# Reading a nanobody interface, substitution by substitution

The starting design is a 121-residue nanobody (VHH), modelled with its three CDR loops against helices and neighbouring loops of the periplasmic divalent cation tolerance protein from Elusimicrobiota. All structures and binding outcomes here are computed, not measured.

Target sequence: MNFLTVFVTVPNLKTANKITDIVLKNKLCACVSVLKNADSYYWWKNKITRSREALLIMKTSRKNFRKLEKQIKDVHPYEVPEIVSFKIDKASKDYLNWIKKYAG

Starting nanobody: QVQLQESGGGLVQAGGSLRLSCAASGRTSSIKRMGWFRQAPGTEREFVAAIMILADLTYYADSVKGRFTISIDKAKNTVYLQMNSLKPEDTAVYYCAARARNSDDTYTRYWGQGTQVTVSS

Predicted complex (target, then binder):
């Protein structure tokens, strides 16, 4: 069974809180960590743009990614939101069992 | 297909209020987002406000925060924009927009015809 860490950027804490509520209540991930005060620099319409954002870090099982992505996209204000996953290569067995229990 | 019909535009003095309406028809169950954009002459169309229907999550451009309120009547598939404390710089054609999810999980954006809002000094 494969587990993922998923990064999602959002424009503000109101959005972070709503997404957190939705994904946890629907058991699409086991936890969400919210990191405030990210300064994002990115290309948009051939210009470098700067935005103050927040970063959500989620832990879930691989099978949940498509449903997780879909539910985030339905409520995310950006047209192309950052929703990027990383495979968890190693973690303690107890931690992985916990993810499986709450998002498995 | 989704069709959007705006109403409620007009002429108002600075400091006044207007309420815009946008009724959606057609394949309305697929709509995930409704909102408003505006365009003044010689400018690009700019975001004003949006509501994410499933979460009741609202977003506003900085220039309208605290003055404009977006709301939805889900039974009528109608979104409203209450515009208070209007300023001459709010003068624009206001467009309703909807974003609907397709069966392949891509999204299509639909536009209304636009309604003129003119704020005199």
């Amino acid at each position: 069974m494969n587990f993922l860490t998923v990064f999602v950027t959002v424009p503000n804490l109101k959005t972070a809180n709503k997404i957190t509520d939705i994904v946890l209540k629907n058991k699409l991930c086991a936890c969400v960590s919210v990191l405030k005060n990210a300064d994002s620099y990115y290309w948009w319409k051939n210009k470098i743009t700067r935005s103050r954002e927040a970063l959500l870090i989620m832990k879930t099982s691989r099978k949940n990614f498509r449903k997780l992505e879909k539910q985030i996209k339905d409520v995310h204000p950006y047209e192309v939101p950052e929703i990027v996953s990383f495979k968890i290569d190693k973690a303690s067995k107890d931690y992985l069992n916990w993810i499986k229990k709450y998002a498995g | 297909q989704v069709q959007l019909q705006e109403s409620g535009g007009g002429l108002v003095q600075a400091g006044g209020s207007l309420r815009l309406s946008c009724a959606a028809s057609g394949r309305t169950s697929s709509i995930k987002r409704m909102g408003w954009f505006r365009q003044a002459p010689g400018t690009e169309r700019e975001f004003v406000a949006a509501i994410m229907i499933l979460a009741d999550l609202t977003y506003y451009a900085d220039s309208v925060k605290g003055r404009f309120t977006i709301s939805i009547d889900k039974a009528k598939n109608t979104v409203y924009l209450q515009m208070n404390s209007l300023k001459p710089e709010d003068t624009a054609v206001y467009y309703c927009a909807a974003r609907a999810r397709n069966s392949d999980d891509t999204y299509t954006r639909y536009w209304g015809q636009g309604t003129q809002v003119t704020v005199s000094s």

Numbering runs sequentially along each chain rather than by an antibody scheme. In CDR1, K32 rests against target D74, and R33 hydrogen-bonds to the backbone of target H76 and P77. In CDR2, M52 and A55 meet target V75, L54 meets target D74, and L57 lies along target K14, T15 and K18. Nearby, Y59 touches target P77 and hydrogen-bonds to target T15 and the V75 backbone. CDR3 sets R99 and R109 against target E79, while R101 and Y107 cover target K70, K73 and D74.

Each design is made from, and compared with, the best one so far, called the reference. Substitutions always belong to the nanobody.

## 1. Y107H

Next to the starting reference, the Y107H design is predicted to bind worse. The CDR3 tyrosine leans on target K73 and hydrogen-bonds to target D74, whereas the histidine design cannot be placed reliably. The shorter side chain may be unable to serve both roles.

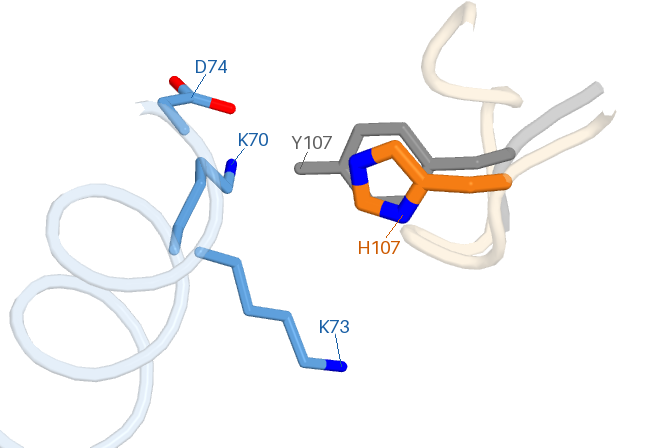
Y107H beside target K70, K73 and D74, with the old side chain gray, the new one orange and target residues blue. Only one of the repeated predictions is pictured each time, with dashes for its possible hydrogen bonds; the description keeps to bonds found in a majority of the models.

## 2. A55T

Given A55T, the design is expected to surpass the reference in binding by a wide margin. In CDR2, alanine touches only target V75; threonine keeps that contact and reaches target K18 too. A modestly larger side chain plausibly fills space between these helical residues. T55 is carried forward.

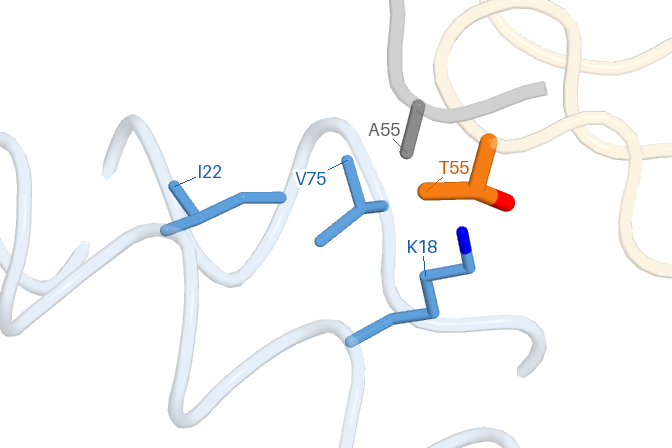
A55T with target K18, I22 and V75.

## 3. L57I

The computation predicts that L57I weakens binding greatly. This CDR2 leucine lies against target K14 and K18, lysines whose long hydrocarbon stems offer a nonpolar surface. With isoleucine, no dependable binding arrangement emerges. Since the two side chains are equal in size, branching closer to the backbone is the likely problem.

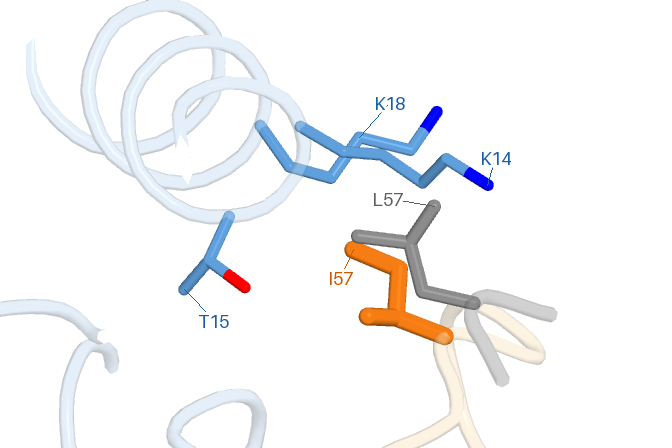
L57I with target K14, T15 and K18.

## 4. M52Y and L54Y

Compared with the reference, the design carrying M52Y and L54Y binds far worse in the prediction. Beforehand, M52 covers target V75, H76 and P77, and L54 also touches that valine. Afterwards, the nanobody's position is uncertain. Two aromatic rings may crowd this part of CDR2, but neither substitution can be blamed individually.

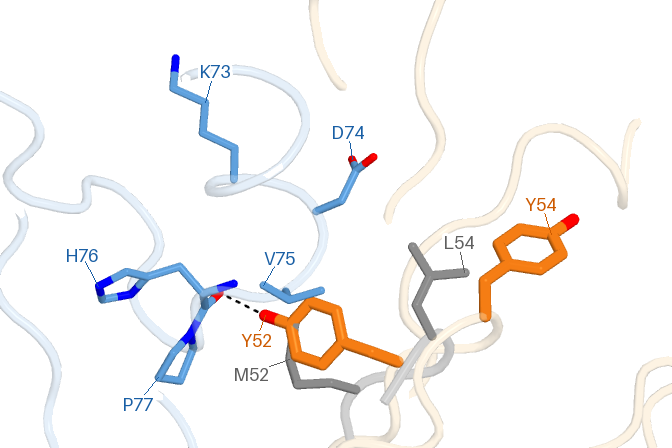
M52Y and L54Y with target K73 through P77.

## 5. R33N and L54K

With R33N and L54K, the design is expected to roughly equal the reference in binding. R33 hydrogen-bonds to the backbone of target P77 and forms a salt bridge with target E79; asparagine merely grazes the proline. Lysine at 54 retains the contact with target V75 and adds a salt bridge to target D74.

New hydrogen bonds also join K32 to the backbone of target K73 and H76, and the nanobody's D105 backbone to target K73. Gains and losses may cancel, and the reference is unchanged.

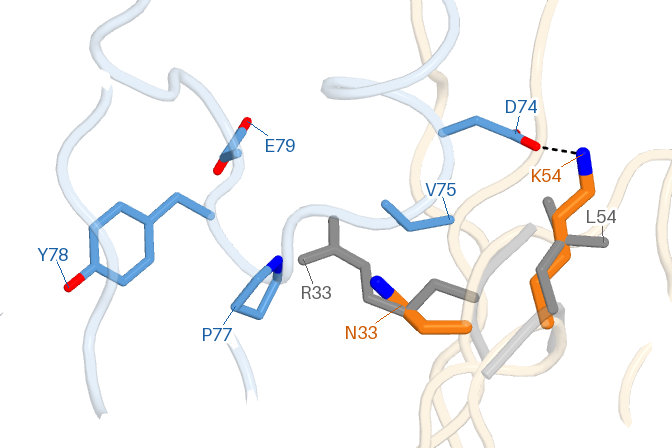
R33N and L54K with target D74, V75, P77, Y78 and E79.

## 6. Y59M

In the modelling, Y59M weakens binding severely. The reference's CDR2 tyrosine contacts target P11 and P77 and hydrogen-bonds to target T15. The methionine design gives no trustworthy placement. Aromatic rings sit well against prolines, so a flexible chain with neither ring nor hydroxyl is probably a poor substitute.

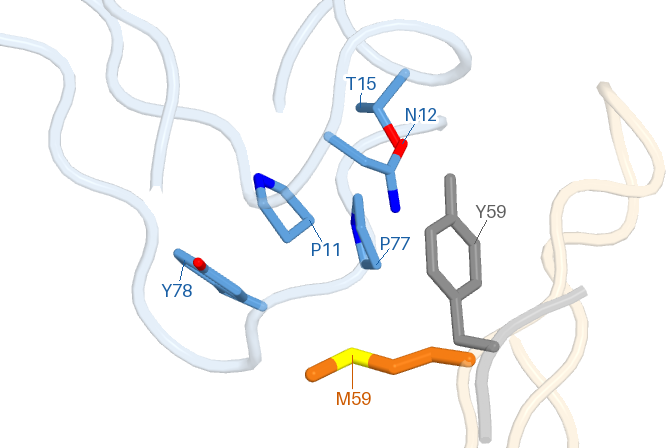
Y59M with target P11, N12, T15, P77 and Y78.

## 7. Y59F

Set beside the reference, the Y59F design has much poorer predicted binding. Phenylalanine still meets target P77 but loses the contact with target P11 and the hydrogen bond to target T15. Elsewhere, R101 parts from target K70. Only a hydroxyl has been removed, which suggests that its hydrogen bond helps anchor the nanobody.

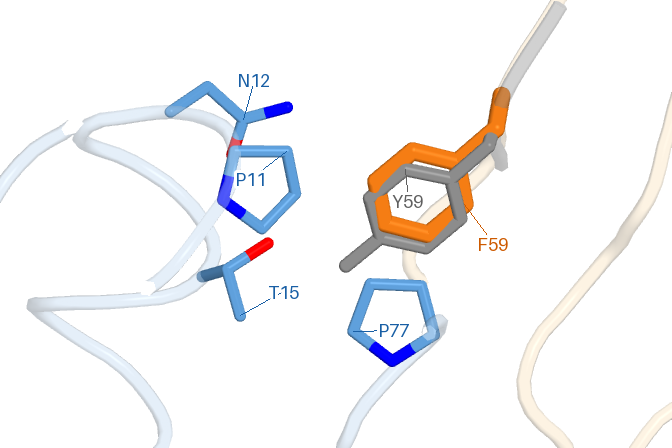
Y59F with target P11, N12, T15 and P77.

## 8. K32R

Given K32R, the design is expected to fall short of the reference in binding. The CDR1 lysine touches target D74; arginine keeps that contact and adds a salt bridge, while L54 also comes against the aspartate. These apparent gains do not explain the result, a reminder that an extra salt bridge need not improve a design.

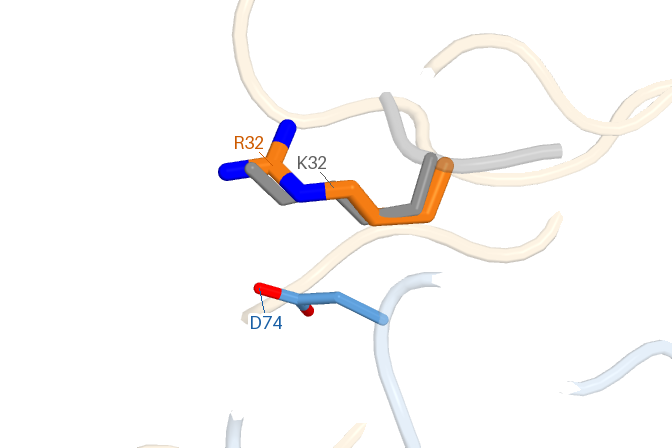
K32R with target D74.

## 9. Y59I

Y59I is computed to weaken binding sharply. Isoleucine touches target P77 and Y78, giving up tyrosine's contact with target P11 and its hydrogen bond to target T15. The salt bridge from framework E44 to target K45 also disappears. As with methionine and phenylalanine, a nonpolar side chain seems unable to replace the hydroxyl-bearing ring.

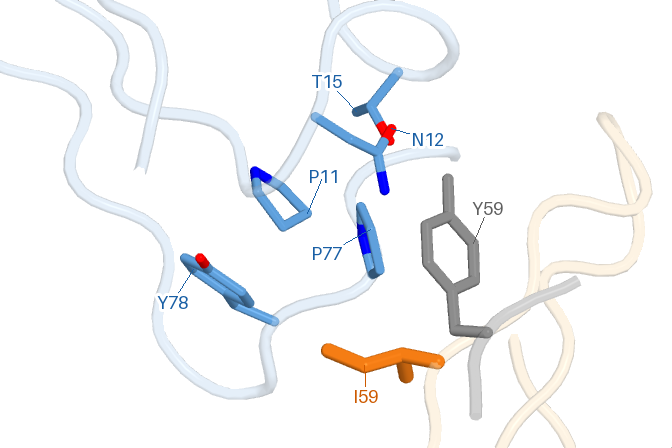
Y59I with target P11, N12, T15, P77 and Y78.

## 10. R33K and L54R

Next to the reference, the design with R33K and L54R is predicted to bind better. Lysine at 33 preserves the hydrogen bond to the backbone of target P77 but loses the salt bridge to target E79. Where L54 touches only target V75, arginine also reaches target I22 and hydrogen-bonds to target Q71.

Arginine's long stem and polar tip plausibly suit this mixed surface, although the contributions of the two substitutions cannot be separated. Both join T55 in the new reference.

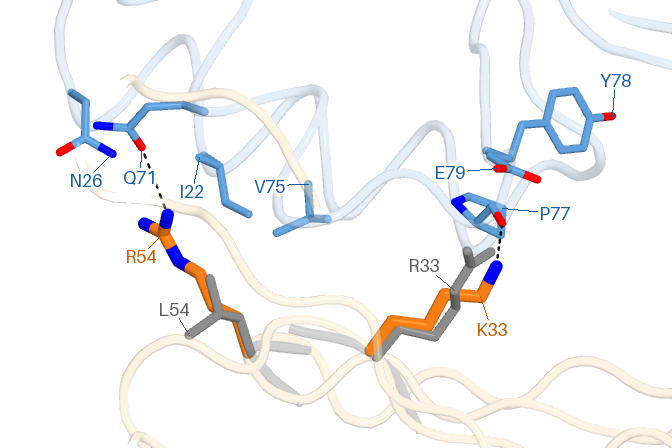
R33K and L54R with target I22, N26, Q71, V75 and P77 through E79.

## 11. Y107R

With Y107R, expected binding falls far below that of the reference. Tyrosine rests on target K73 and hydrogen-bonds to target D74, but the arginine design has no well-defined docking position. Although arginine could in principle pair with the aspartate, this result and the histidine one suggest that the site favors tyrosine's particular shape and hydroxyl.

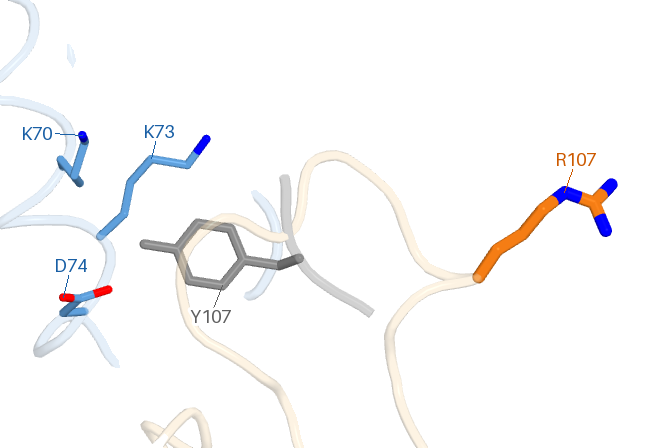
Y107R, laid onto the earlier design's pose, with target K70, K73 and D74.

## 12. M52I

The computation predicts that M52I strengthens binding. Methionine spreads over target V75, H76 and P77, while isoleucine touches only the valine. Meanwhile, K33 shifts its hydrogen bonding from the backbone of target P77 to that of target H76 and Y78, and L57 loses a contact with target T15.

The compact, branched side chain may let K33 settle more favorably against the target loop. I52 is carried forward.

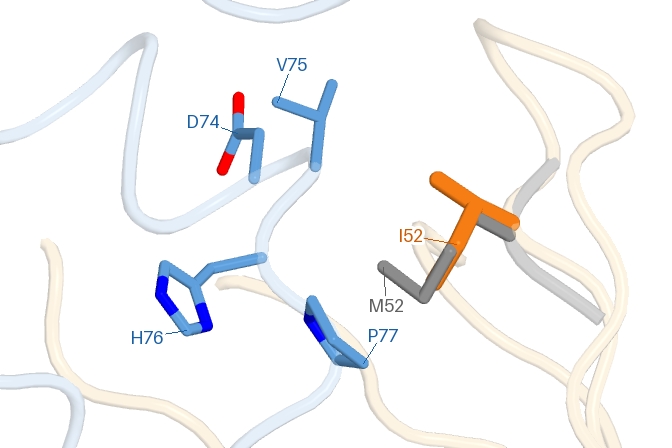
M52I with target D74, V75, H76 and P77.

## 13. I52L

Against this new reference, the I52L design is predicted to bind far worse. Leucine extends beyond target V75 to H76 and P77, as methionine does. K33 returns to the backbone of target P77, abandoning target H76 and Y78. This reversal supports the inference that the shape of residue 52 matters partly through its effect on K33.

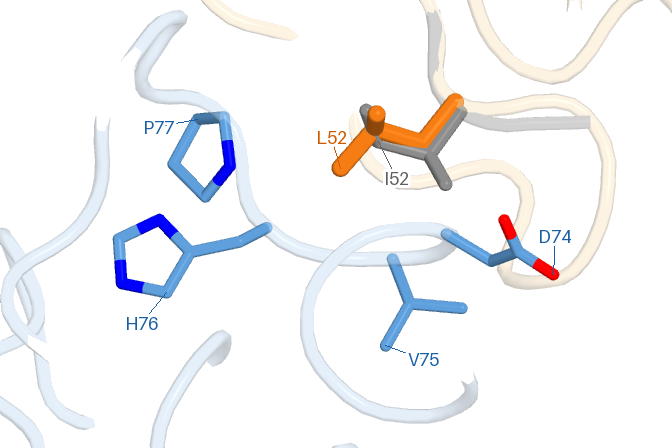
I52L with target D74, V75, H76 and P77.

## 14. R99L

Given R99L, the design is expected to bind about as well as the reference. The CDR3 arginine lies against target E79, forming a salt bridge and a hydrogen bond to its backbone; leucine only brushes it. K33 gains a hydrogen bond to the backbone of target K73. That gain may compensate, or R99 may contribute less than its contacts suggest. The reference keeps R99.

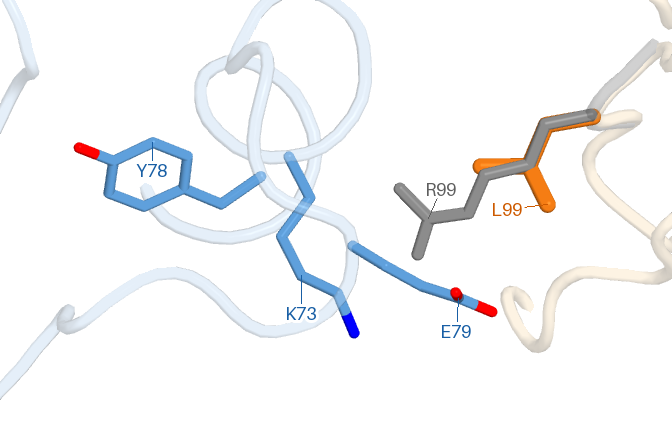
R99L with target K73, Y78 and E79.

## 15. I52P

In the modelling, I52P weakens binding greatly. Isoleucine sits against target V75, whereas the proline design cannot be positioned with any certainty. Proline restricts the backbone and lacks an amide hydrogen, so it may distort CDR2.

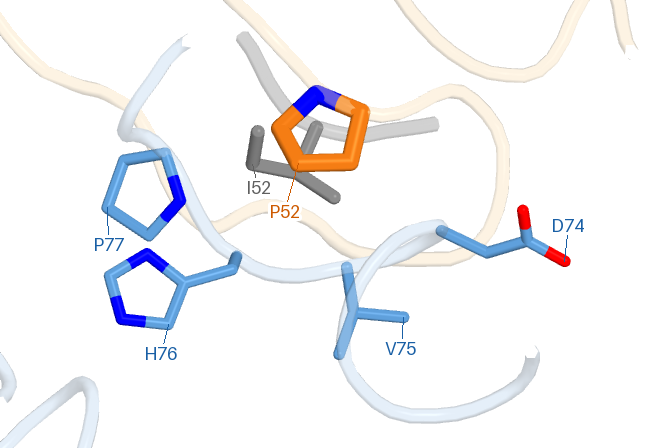
I52P with target D74, V75, H76 and P77.

## 16. L57W and Y59G

Relative to the reference, the design with L57W and Y59G has far weaker predicted binding. In the reference, L57 lies along target K14 and K18, while Y59 touches target P77 and hydrogen-bonds to target T15. The altered complex is too uncertain to read. Losing the tyrosine could suffice, given the earlier substitutions there, but tryptophan's bulk may also contribute.

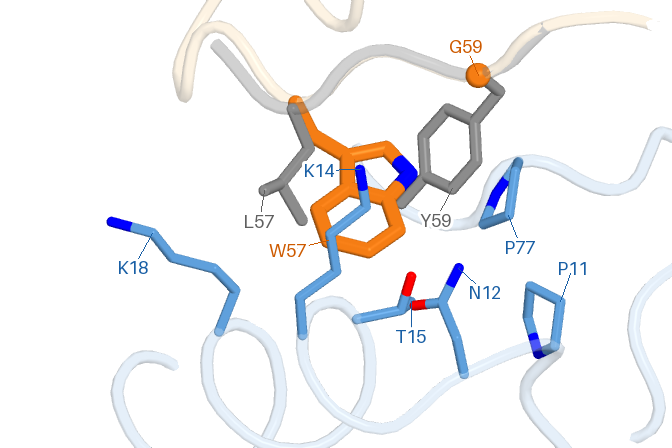
L57W and Y59G, laid onto the earlier design's pose, with target P11, N12, K14, T15, K18 and P77.

## 17. T55F

With T55F, the design is expected to fall far short of the reference in binding. Threonine fits against target K18 and V75, and no reliable complex emerges with phenylalanine. A space that rewards the step from alanine to threonine is probably too small for an aromatic ring.

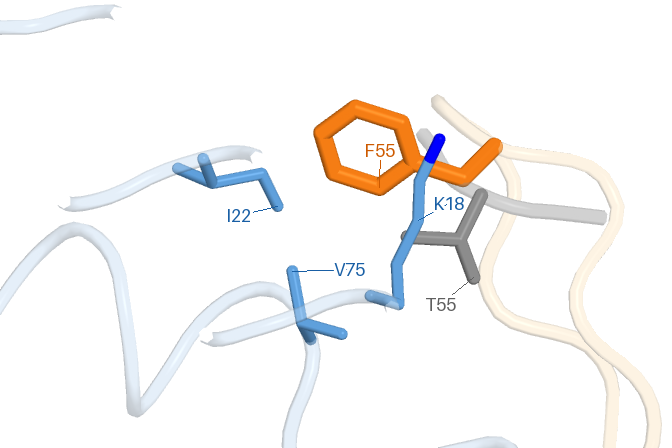
T55F with target K18, I22 and V75.

## The resulting nanobody

The best overall is design 12, which carries R33K, M52I, L54R and A55T. It is predicted to bind far better than the starting design, and its interface is modelled with confidence.

Final sequence: QVQLQESGGGLVQAGGSLRLSCAASGRTSSIKKMGWFRQAPGTEREFVAAIIIRTDLTYYADSVKGRFTISIDKAKNTVYLQMNSLKPEDTAVYYCAARARNSDDTYTRYWGQGTQVTVSS

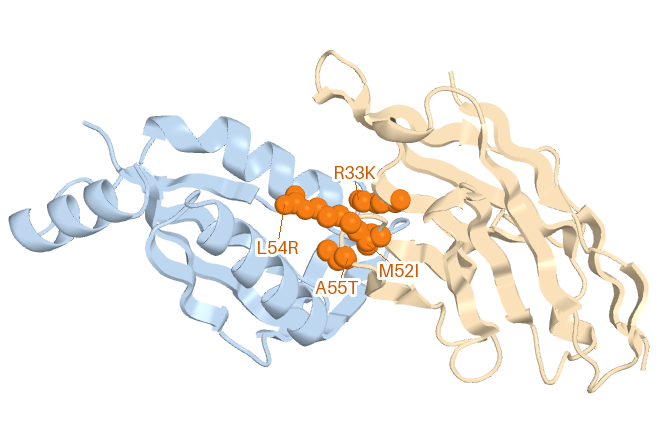
The whole final complex, with the target pale blue, the nanobody pale orange and side chains that differ from the start as orange spheres.

## What this target wants from a binder

The predictions favor a closely fitted CDR2 around target V75: isoleucine at 52, a small threonine at 55 that also reaches target K18, and leucine at 57 along target K14 and K18. They also favor tyrosines that combine ring contact with a hydrogen bond, Y59 at target P77 and T15, and Y107 at target K73 and D74. Every replacement tried for either tyrosine lowers predicted binding.

Long, basic side chains are favored as a pair at 33 and 54, with lysine bonding to the backbone of target H76 and Y78, and arginine reaching target I22, Q71 and V75. Modelled salt bridges surround this core: K32 and R101 to target D74, R99 and R109 to target E79, D105 to target K70, and E44 to target K45. Among these nanobody positions, 32 prefers lysine to arginine, 99 tolerates leucine, and the rest are untested.

The predictions disfavor leucine or proline at 52, phenylalanine at 55, isoleucine at 57, and tyrosines at 52 and 54 together. Side-chain shape and hydrogen-bond placement appear to matter more on this surface than added bulk or extra contacts.